# Side-chain replacements in a minibinder against a Clostridium DUF4303 protein

The target was a DUF4303 domain-containing protein from Clostridium, possibly just one domain of it. Its site spanned helices, strands and loops, with many acidic side chains among aromatic and other nonpolar ones.

Target sequence: MSEELFKELKKELKLAIVKHYKEIEEMFRGKDFYGYALYTSDDVSSIVAVANTSDSIPVDVSDEMYIYYRYSPDEWSQWDDFEIFDTVNKIIEESYCLPNAEFSRVKSKILSSSLETMMELQREGLFGVKSDEKYLIIWVSDSDDSIMEISAKELNTSKVYEDYTEEFE

Starting 74-residue binder: MRFQSKNSQYFRLKRLAKKLFKKSTKKGNFEIFIAVEIIARILQKYASSNDGDFDSDVFDFLFELIAALIKLVK

Folding the sequences together gives this model.
Amino acid sequence: MSEELFKELKKELKLAIVKHYKEIEEMFRGKDFYGYALYTSDDVSSIVAVANTSDSIPVDVSDEMYIYYRYSPDEWSQWDDFEIFDTVNKIIEESYCLPNAEFSRVKSKILSSSLETMMELQREGLFGVKSDEKYLIIWVSDSDDSIMEISAKELNTSKVYEDYTEEFE
Amino acid sequence: MRFQSKNSQYFRLKRLAKKLFKKSTKKGNFEIFIAVEIIARILQKYASSNDGDFDSDVFDFLFELIAALIKLVK
Repeated sequence: MSEELFKELKKELKLAIVKHYKEIEEMFRGKDFYGYALYTSDDVSSIVAVANTSDSIPVDVSDEMYIYYRYSPDEWSQWDDFEIFDTVNKIIEESYCLPNAEFSRVKSKILSSSLETMMELQREGLFGVKSDEKYLIIWVSDSDDSIMEISAKELNTSKVYEDYTEEFE
Repeated sequence: MRFQSKNSQYFRLKRLAKKLFKKSTKKGNFEIFIAVEIIARILQKYASSNDGDFDSDVFDFLFELIAALIKLVK
């Protein structure tokens, strides 16, 4: 597998997330922008990101469905036209076309590279300090991929991770 | 959007049904537990016969039904 291509993937994903996250922060100045997720399908043929604010949650905090809406990117309201991720997605396409590419190995490398990028950005302070009031995840819309639980654990506080596992695991 | 496929609707309902199942077994509510089994059967039937595709009215009904049942389990 070409290590240089996945180094390029991480570089471009970092640039895309920084640009996207900062645009959303400005758009939602004065609102509780709590949720940000990398979003993909089970074949991991492309990656985009989605976001949510507390006021976009369609039920009151006391509602039994509140945690479902809070932690389910599938239900979130802020969906981009995704052009910010076009360069990332070109590299993803190239990675599946490499000589000796095997689907499961390429998919695994894309997901691990994505998690590493999110963790790096978190250490650099893009997302702020981990808090019970913020939620970061890598989400797979149409399978129960383990990256969801792994990213929920690595990117969040113990409290948020516990809420995630109670809801989905 | 390319990621909100009909297949993702099945997983949204499946995740909700799992929430209901976990809650009903934790509380020992066997009437709701039976309802969960029926819902799971319906979901499996729709997934197999329609390649995971849901009529939007069927999806909305199942979503609201599961959500209502979740609120009934105390």

The binder met the site through its N-terminal loop and its first and third helices. All structures and binding effects here were computed, and none was measured. Each round modified the baseline, meaning the best design up to that point. Replacements always refer to the binder.

## Round 1: Leu16Arg and Lys18Tyr

Leu16Arg and Lys18Tyr, both in helix 1, were predicted to impair binding severely. Leu16 had rested against the target's Met65 and Tyr68, while Lys18 hydrogen-bonded to the backbone of target Phe168. The variant had no reliable placement. A charge in a nonpolar contact or the loss of lysine's hydrogen bond could have been responsible.

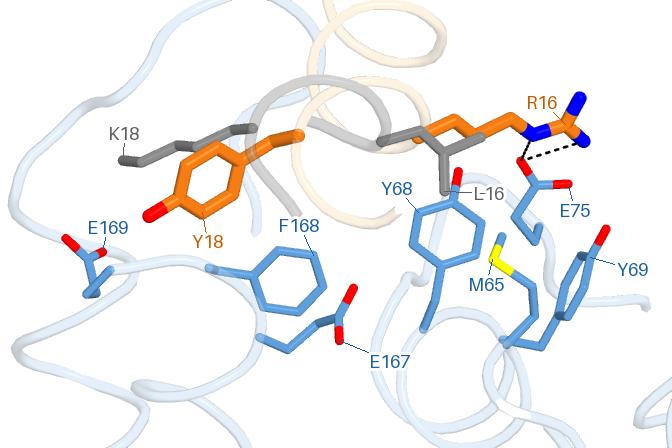
Leu16Arg and Lys18Tyr near target Met65, Tyr68 and Phe168, with old side chains gray, new ones orange and target residues blue. Dashes in these pictures mark polar contacts in a single prediction; some don't hold up in repeat predictions, and the text doesn't count them.

## Round 2: Leu16Phe and Lys71Phe

With Leu16Phe and Lys71Phe, predicted affinity fell sharply. No dependable complex emerged. Phenylalanine kept position 16 nonpolar but may have been too bulky, and at position 71 in helix 3 it could not reproduce lysine's salt bridge to target Asp63.

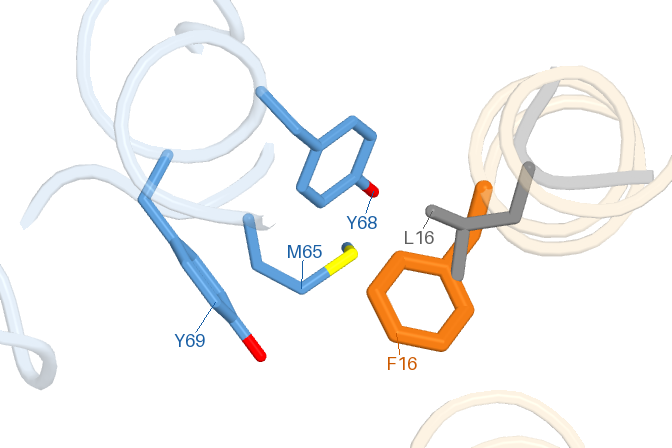
Leu16Phe beside target Met65, Tyr68 and Tyr69.

## Round 3: Lys26Arg and Phe63Tyr

Lys26Arg and Phe63Tyr were predicted to be harmful. In helix 1, Arg26 turned a marginal contact with target Glu166 into a salt bridge. In helix 3, Tyr63 hydrogen-bonded to target Tyr69 and Glu75, but gave up phenylalanine's packing against Met65, Tyr68 and Tyr69. Binder Phe3 also lost contact with target Tyr39 and Thr40. The new polar bonds apparently did not repay the lost packing, and the starting design remained the baseline.

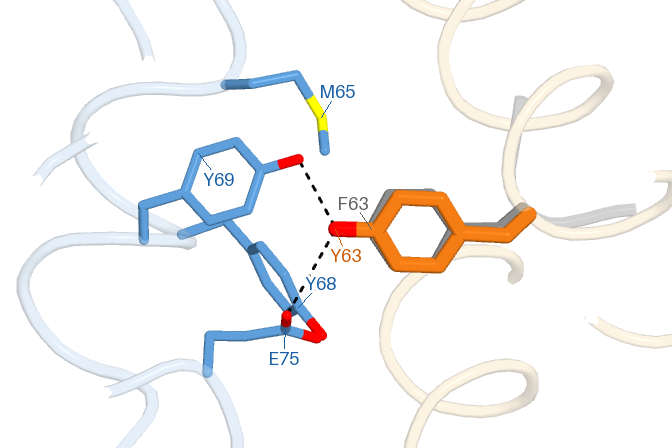
Phe63Tyr among target Met65, Tyr68, Tyr69 and Glu75.

## Round 4: Ser5Pro and Ala67Ile

Ser5Pro and Ala67Ile were predicted to improve binding, and both were carried forward. Loop residue Ser5 had lacked a steady partner, whereas proline settled against the target's Tyr39 and Val48. In helix 3, Ile67 offered target Met65 more nonpolar surface than alanine had. The binder also shifted, bringing its Ser8 against target Asp142, Lys19 against Met65 and Ile70 against Glu64. Either replacement could have driven the gain.

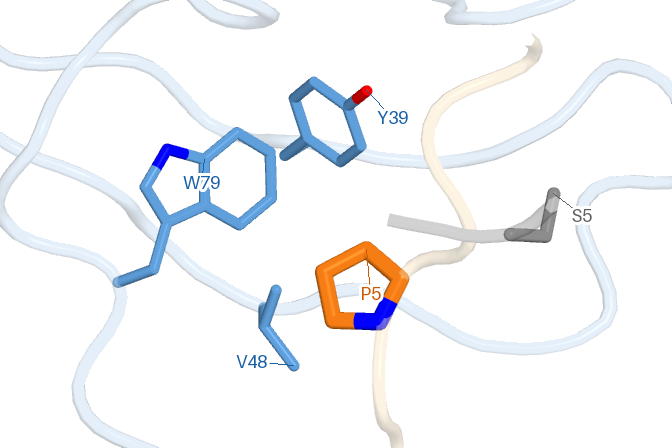
Ser5Pro near target Tyr39, Val48 and Trp79, with the old binder superimposed on the new pose.

## Round 5: Phe63Asn and Ile70Arg

For Phe63Asn with Ile70Arg, the predicted effect was strongly negative. In the baseline, Phe63 lay against target Tyr69 and Glu75, and Ile70 against Glu64 and Met65. The variant could not be positioned with confidence, perhaps because helix 3 lost too much nonpolar surface at once.

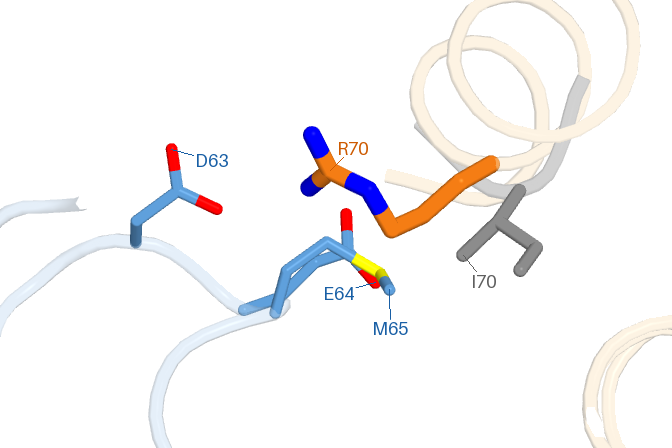
Ile70Arg near target Asp63, Glu64 and Met65, with the variant overlaid on the earlier pose.

## Round 6: Phe3Val and Lys6Ile

The loop replacements Phe3Val and Lys6Ile were predicted to be harmless but no help, so neither was kept. Valine only grazed target Ser46, where phenylalanine had packed. Ile6 hydrogen-bonded to target Ser141, which lysine had hardly reached, but did so through its backbone, requiring no particular side chain.

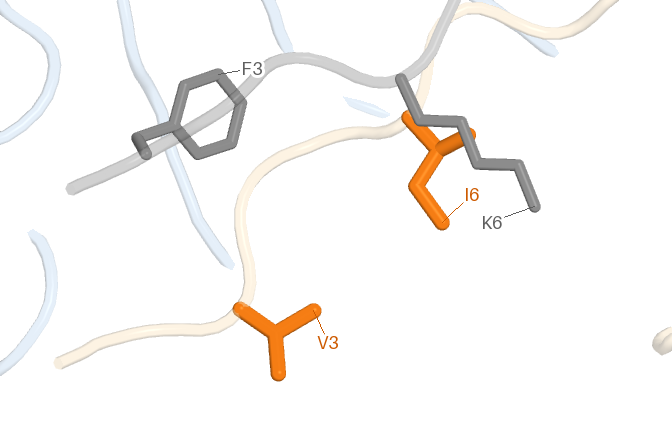
Phe3Val and Lys6Ile, with the old binder overlaid on the new pose and no target residue near enough to draw.

## Round 7: Phe11Gly and Phe33Leu

Predicted affinity rose with Phe11Gly and Phe33Leu, which entered the baseline. Phe11 in helix 1 had leaned on target Asp142 and Ser143, while glycine merely brushed Ser141 and Asp142. Position 33 in helix 2 had no steady target contact either way. Binder Arg15 gained packing against target Phe168, although Ile70 lost Glu64. Removing a large ring beside a polar loop may have let helix 1 sit better, but an indirect effect of Leu33 was also possible.

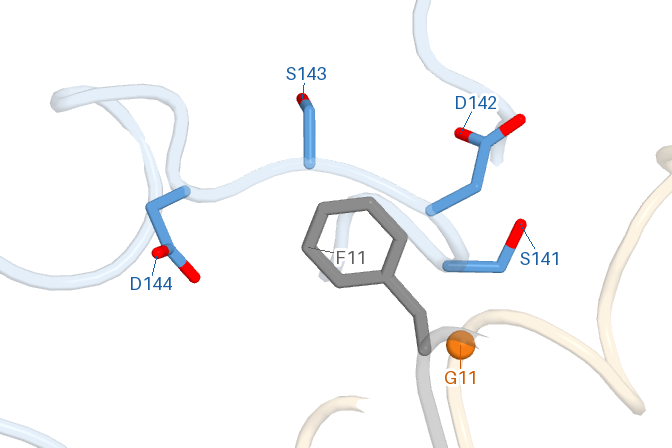
Phe11Gly beside the target loop from Ser141 to Asp144.

## Round 8: Lys6Glu and Phe63Lys

Lys6Glu and Phe63Lys left predicted affinity about level and were not adopted. Position 6 lost the backbone hydrogen bond it was then making to target Ser141. Lys63 still packed against target Tyr69 and added a salt bridge to Glu75, suggesting that an aromatic ring was not essential there.

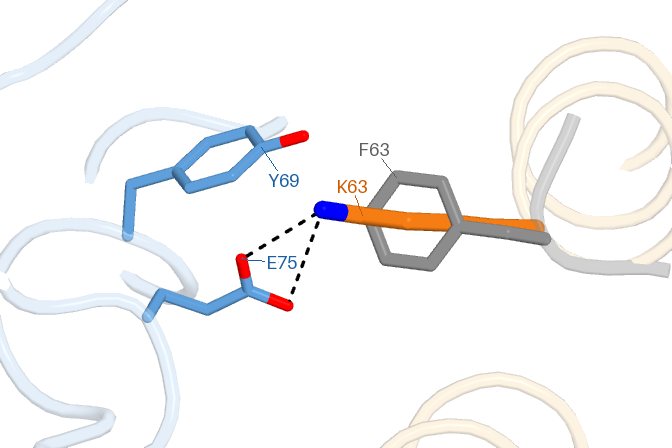
Phe63Lys next to target Tyr69 and Glu75.

## Round 9: Gly11Lys and Lys22Asn

Gly11Lys and Lys22Asn were predicted to be highly damaging. The complex no longer had a trustworthy arrangement. Lysine put a long side chain where glycine had sat beside target Ser141 and Asp142, though the earlier phenylalanine showed that bulk could be accommodated. Farther along helix 1, asparagine may have been too short to keep Lys22's hydrogen bond to the backbone of target Glu166.

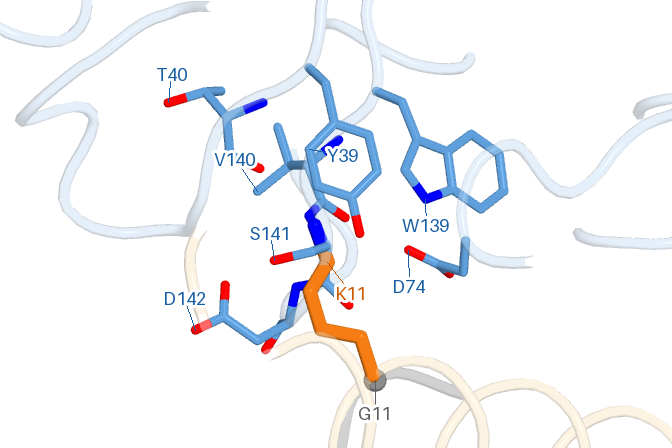
Gly11Lys near target Tyr39, Asp74 and Trp139 to Asp142, with the variant overlaid on the earlier pose.

## Round 10: Arg2Pro, Gln4Tyr, Lys6Glu and Asn7Pro

Arg2Pro, Gln4Tyr, Lys6Glu and Asn7Pro were together predicted to be advantageous, and all four loop replacements were retained. Gln4 had packed against target Phe82. Tyr4 kept that contact, reached Val48 and hydrogen-bonded to Asp86, a setting suited to a ring with a hydroxyl. Pro7 traded asparagine's hydrogen bond to target Asp142 for packing against Trp79.

Pro2 lost arginine's faint contact with target Asp86, and Glu6 only skimmed the surface, without the bond to Ser141. Tyr4 and Pro7 offered the clearest explanation, and the prolines may have stiffened the loop, but no replacement was tested alone.

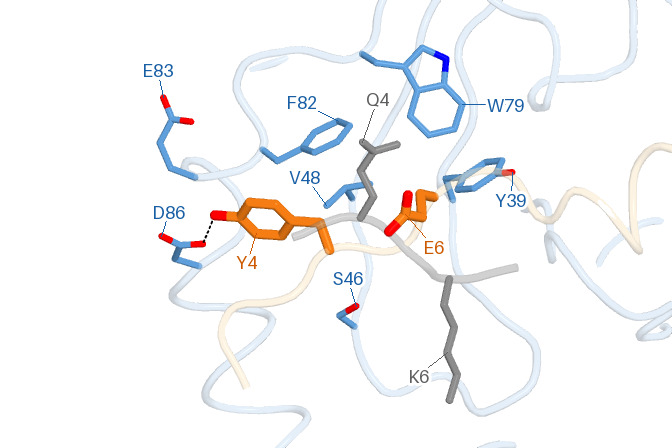
Gln4Tyr and Lys6Glu near target Tyr39, Val48, Trp79, Phe82 and Asp86.

## Round 11: Ser8Ala and Ile67Val

Ser8Ala and Ile67Val were predicted to impair binding. Loop residue Ser8 had fitted against target Ser141 and Asp142, which alanine, lacking the hydroxyl, hardly touched. Val67 still met target Met65, but with one carbon fewer. Both trims plausibly loosened the fit.

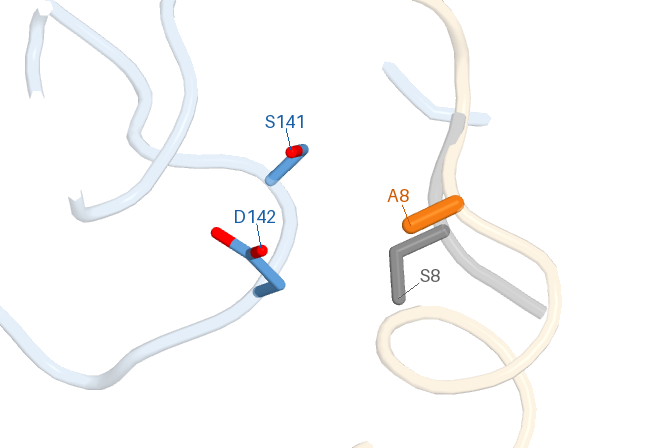
Ser8Ala beside target Ser141 and Asp142.

## Round 12: Tyr4Leu and Phe63Arg

The predicted effect of Tyr4Leu and Phe63Arg was negative. Leu4 held on to target Phe82 but lost Val48 and the hydrogen bond to Asp86. Arg63 replaced packing against target Tyr69 and Glu75 with a hydrogen bond to Tyr69. Unlike lysine earlier, it formed no salt bridge, so positive charge alone did not ensure that pairing.

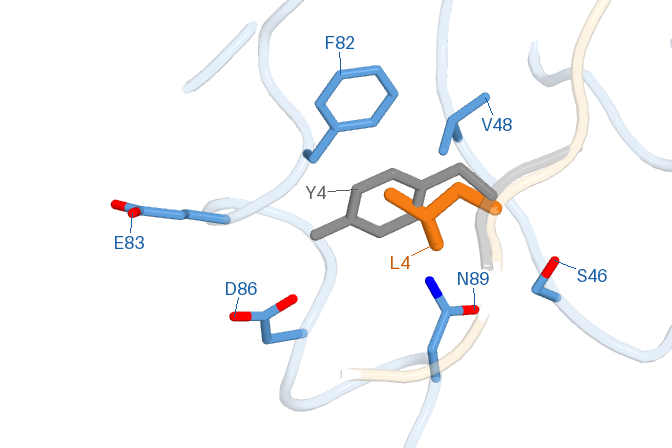
Tyr4Leu near target Val48, Phe82, Glu83 and Asp86.

## Round 13: Phe3Tyr and Lys14Gln

Phe3Tyr and Lys14Gln were predicted to be tolerated without benefit, and the baseline stood. Position 3 kept its backbone hydrogen bond to target Ser46. In helix 1, Gln14 lost lysine's salt bridge to target Asp144, which suggested that this ion pair contributed little.

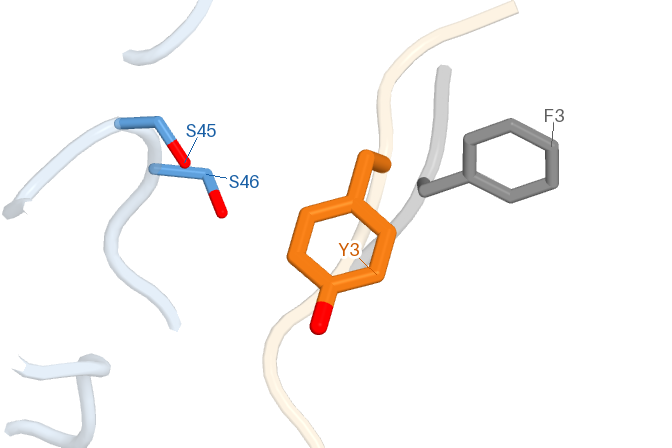
Phe3Tyr beside target Ser45 and Ser46.

## Round 14: Ala17Leu and Phe63Lys

Ala17Leu and Phe63Lys were predicted to be helpful and became part of the baseline. Lys63 exchanged packing against target Tyr69 and Glu75 for a salt bridge to Glu75. Position 17 in helix 1 made no steady target contact before or after, so any effect of leucine was probably internal. The loop adjusted too: binder Tyr4 moved from target Val48 toward Glu83, Pro5 gained Phe82 and Pro7 gained Asp74. Lys63 had brought no net gain in round 8, with a different partner and baseline, so the credit remained uncertain.

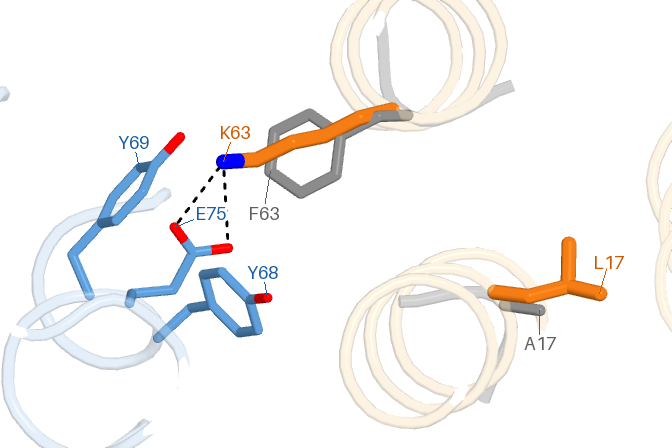
Phe63Lys and Ala17Leu with target Tyr68, Tyr69 and Glu75.

## Round 15: Leu16Glu and Ile67Glu

Predicted affinity fell steeply with Leu16Glu and Ile67Glu. Leu16 had contacted target Tyr68 and Ile67 had contacted Met65, but the variant found no credible binding position. Carboxylates were probably a poor match for this nonpolar patch and may have been repelled by the surrounding acids.

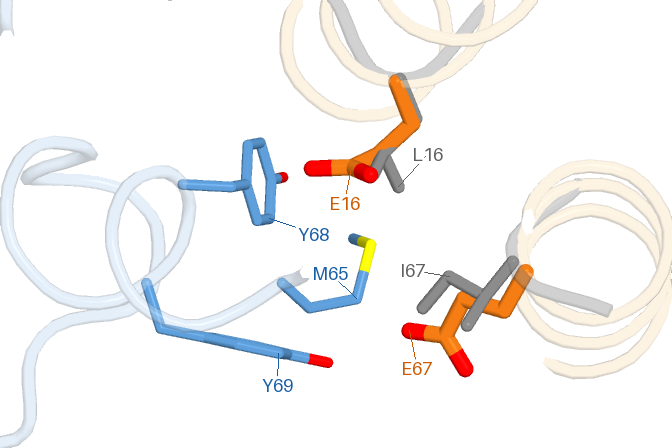
Leu16Glu and Ile67Glu near target Met65, Tyr68 and Tyr69, with the variant overlaid on the earlier pose.

## The overall best design

The round 14 design was the best, with a confidently modelled interface and predicted binding far better than at the start.

Final sequence: MPFYPEPSQYGRLKRLLKKLFKKSTKKGNFEILIAVEIIARILQKYASSNDGDFDSDVFDFLKELIIALIKLVK

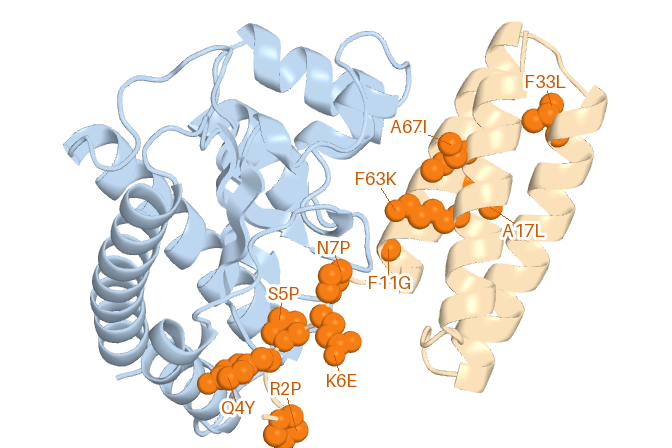
The final complex, with the target pale blue, the binder pale orange and side chains differing from the start as orange spheres.

## What the predictions favor

Because replacements came in groups, preferences at single positions remained inferences. The predictions favored nonpolar side chains at binder Leu16, Ile67 and Ile70, covering target Tyr68 and Met65. In the loop they favored Tyr4 against target Phe82 and Asp86, Pro5 against Tyr39 and Val48, Pro7 against Trp79, and Ser8 beside Ser141, followed by glycine at position 11.

Long basic side chains suited the rest of the site. Binder Arg12 and Lys63 paired with target Glu75, Arg15 with Asp144, Lys19 with Glu167, Lys23 with Glu64 and Lys71 with Asp63. Binder Arg15, Lys18 and Lys22 also hydrogen-bonded to the target's backbone. Positions 3, 6 and 14 appeared forgiving.

The predictions argued against replacing Leu16, putting charges at positions 67 or 70, trimming Tyr4, Ser8 or Ile67, and giving up the lysines at 18, 22 and 71.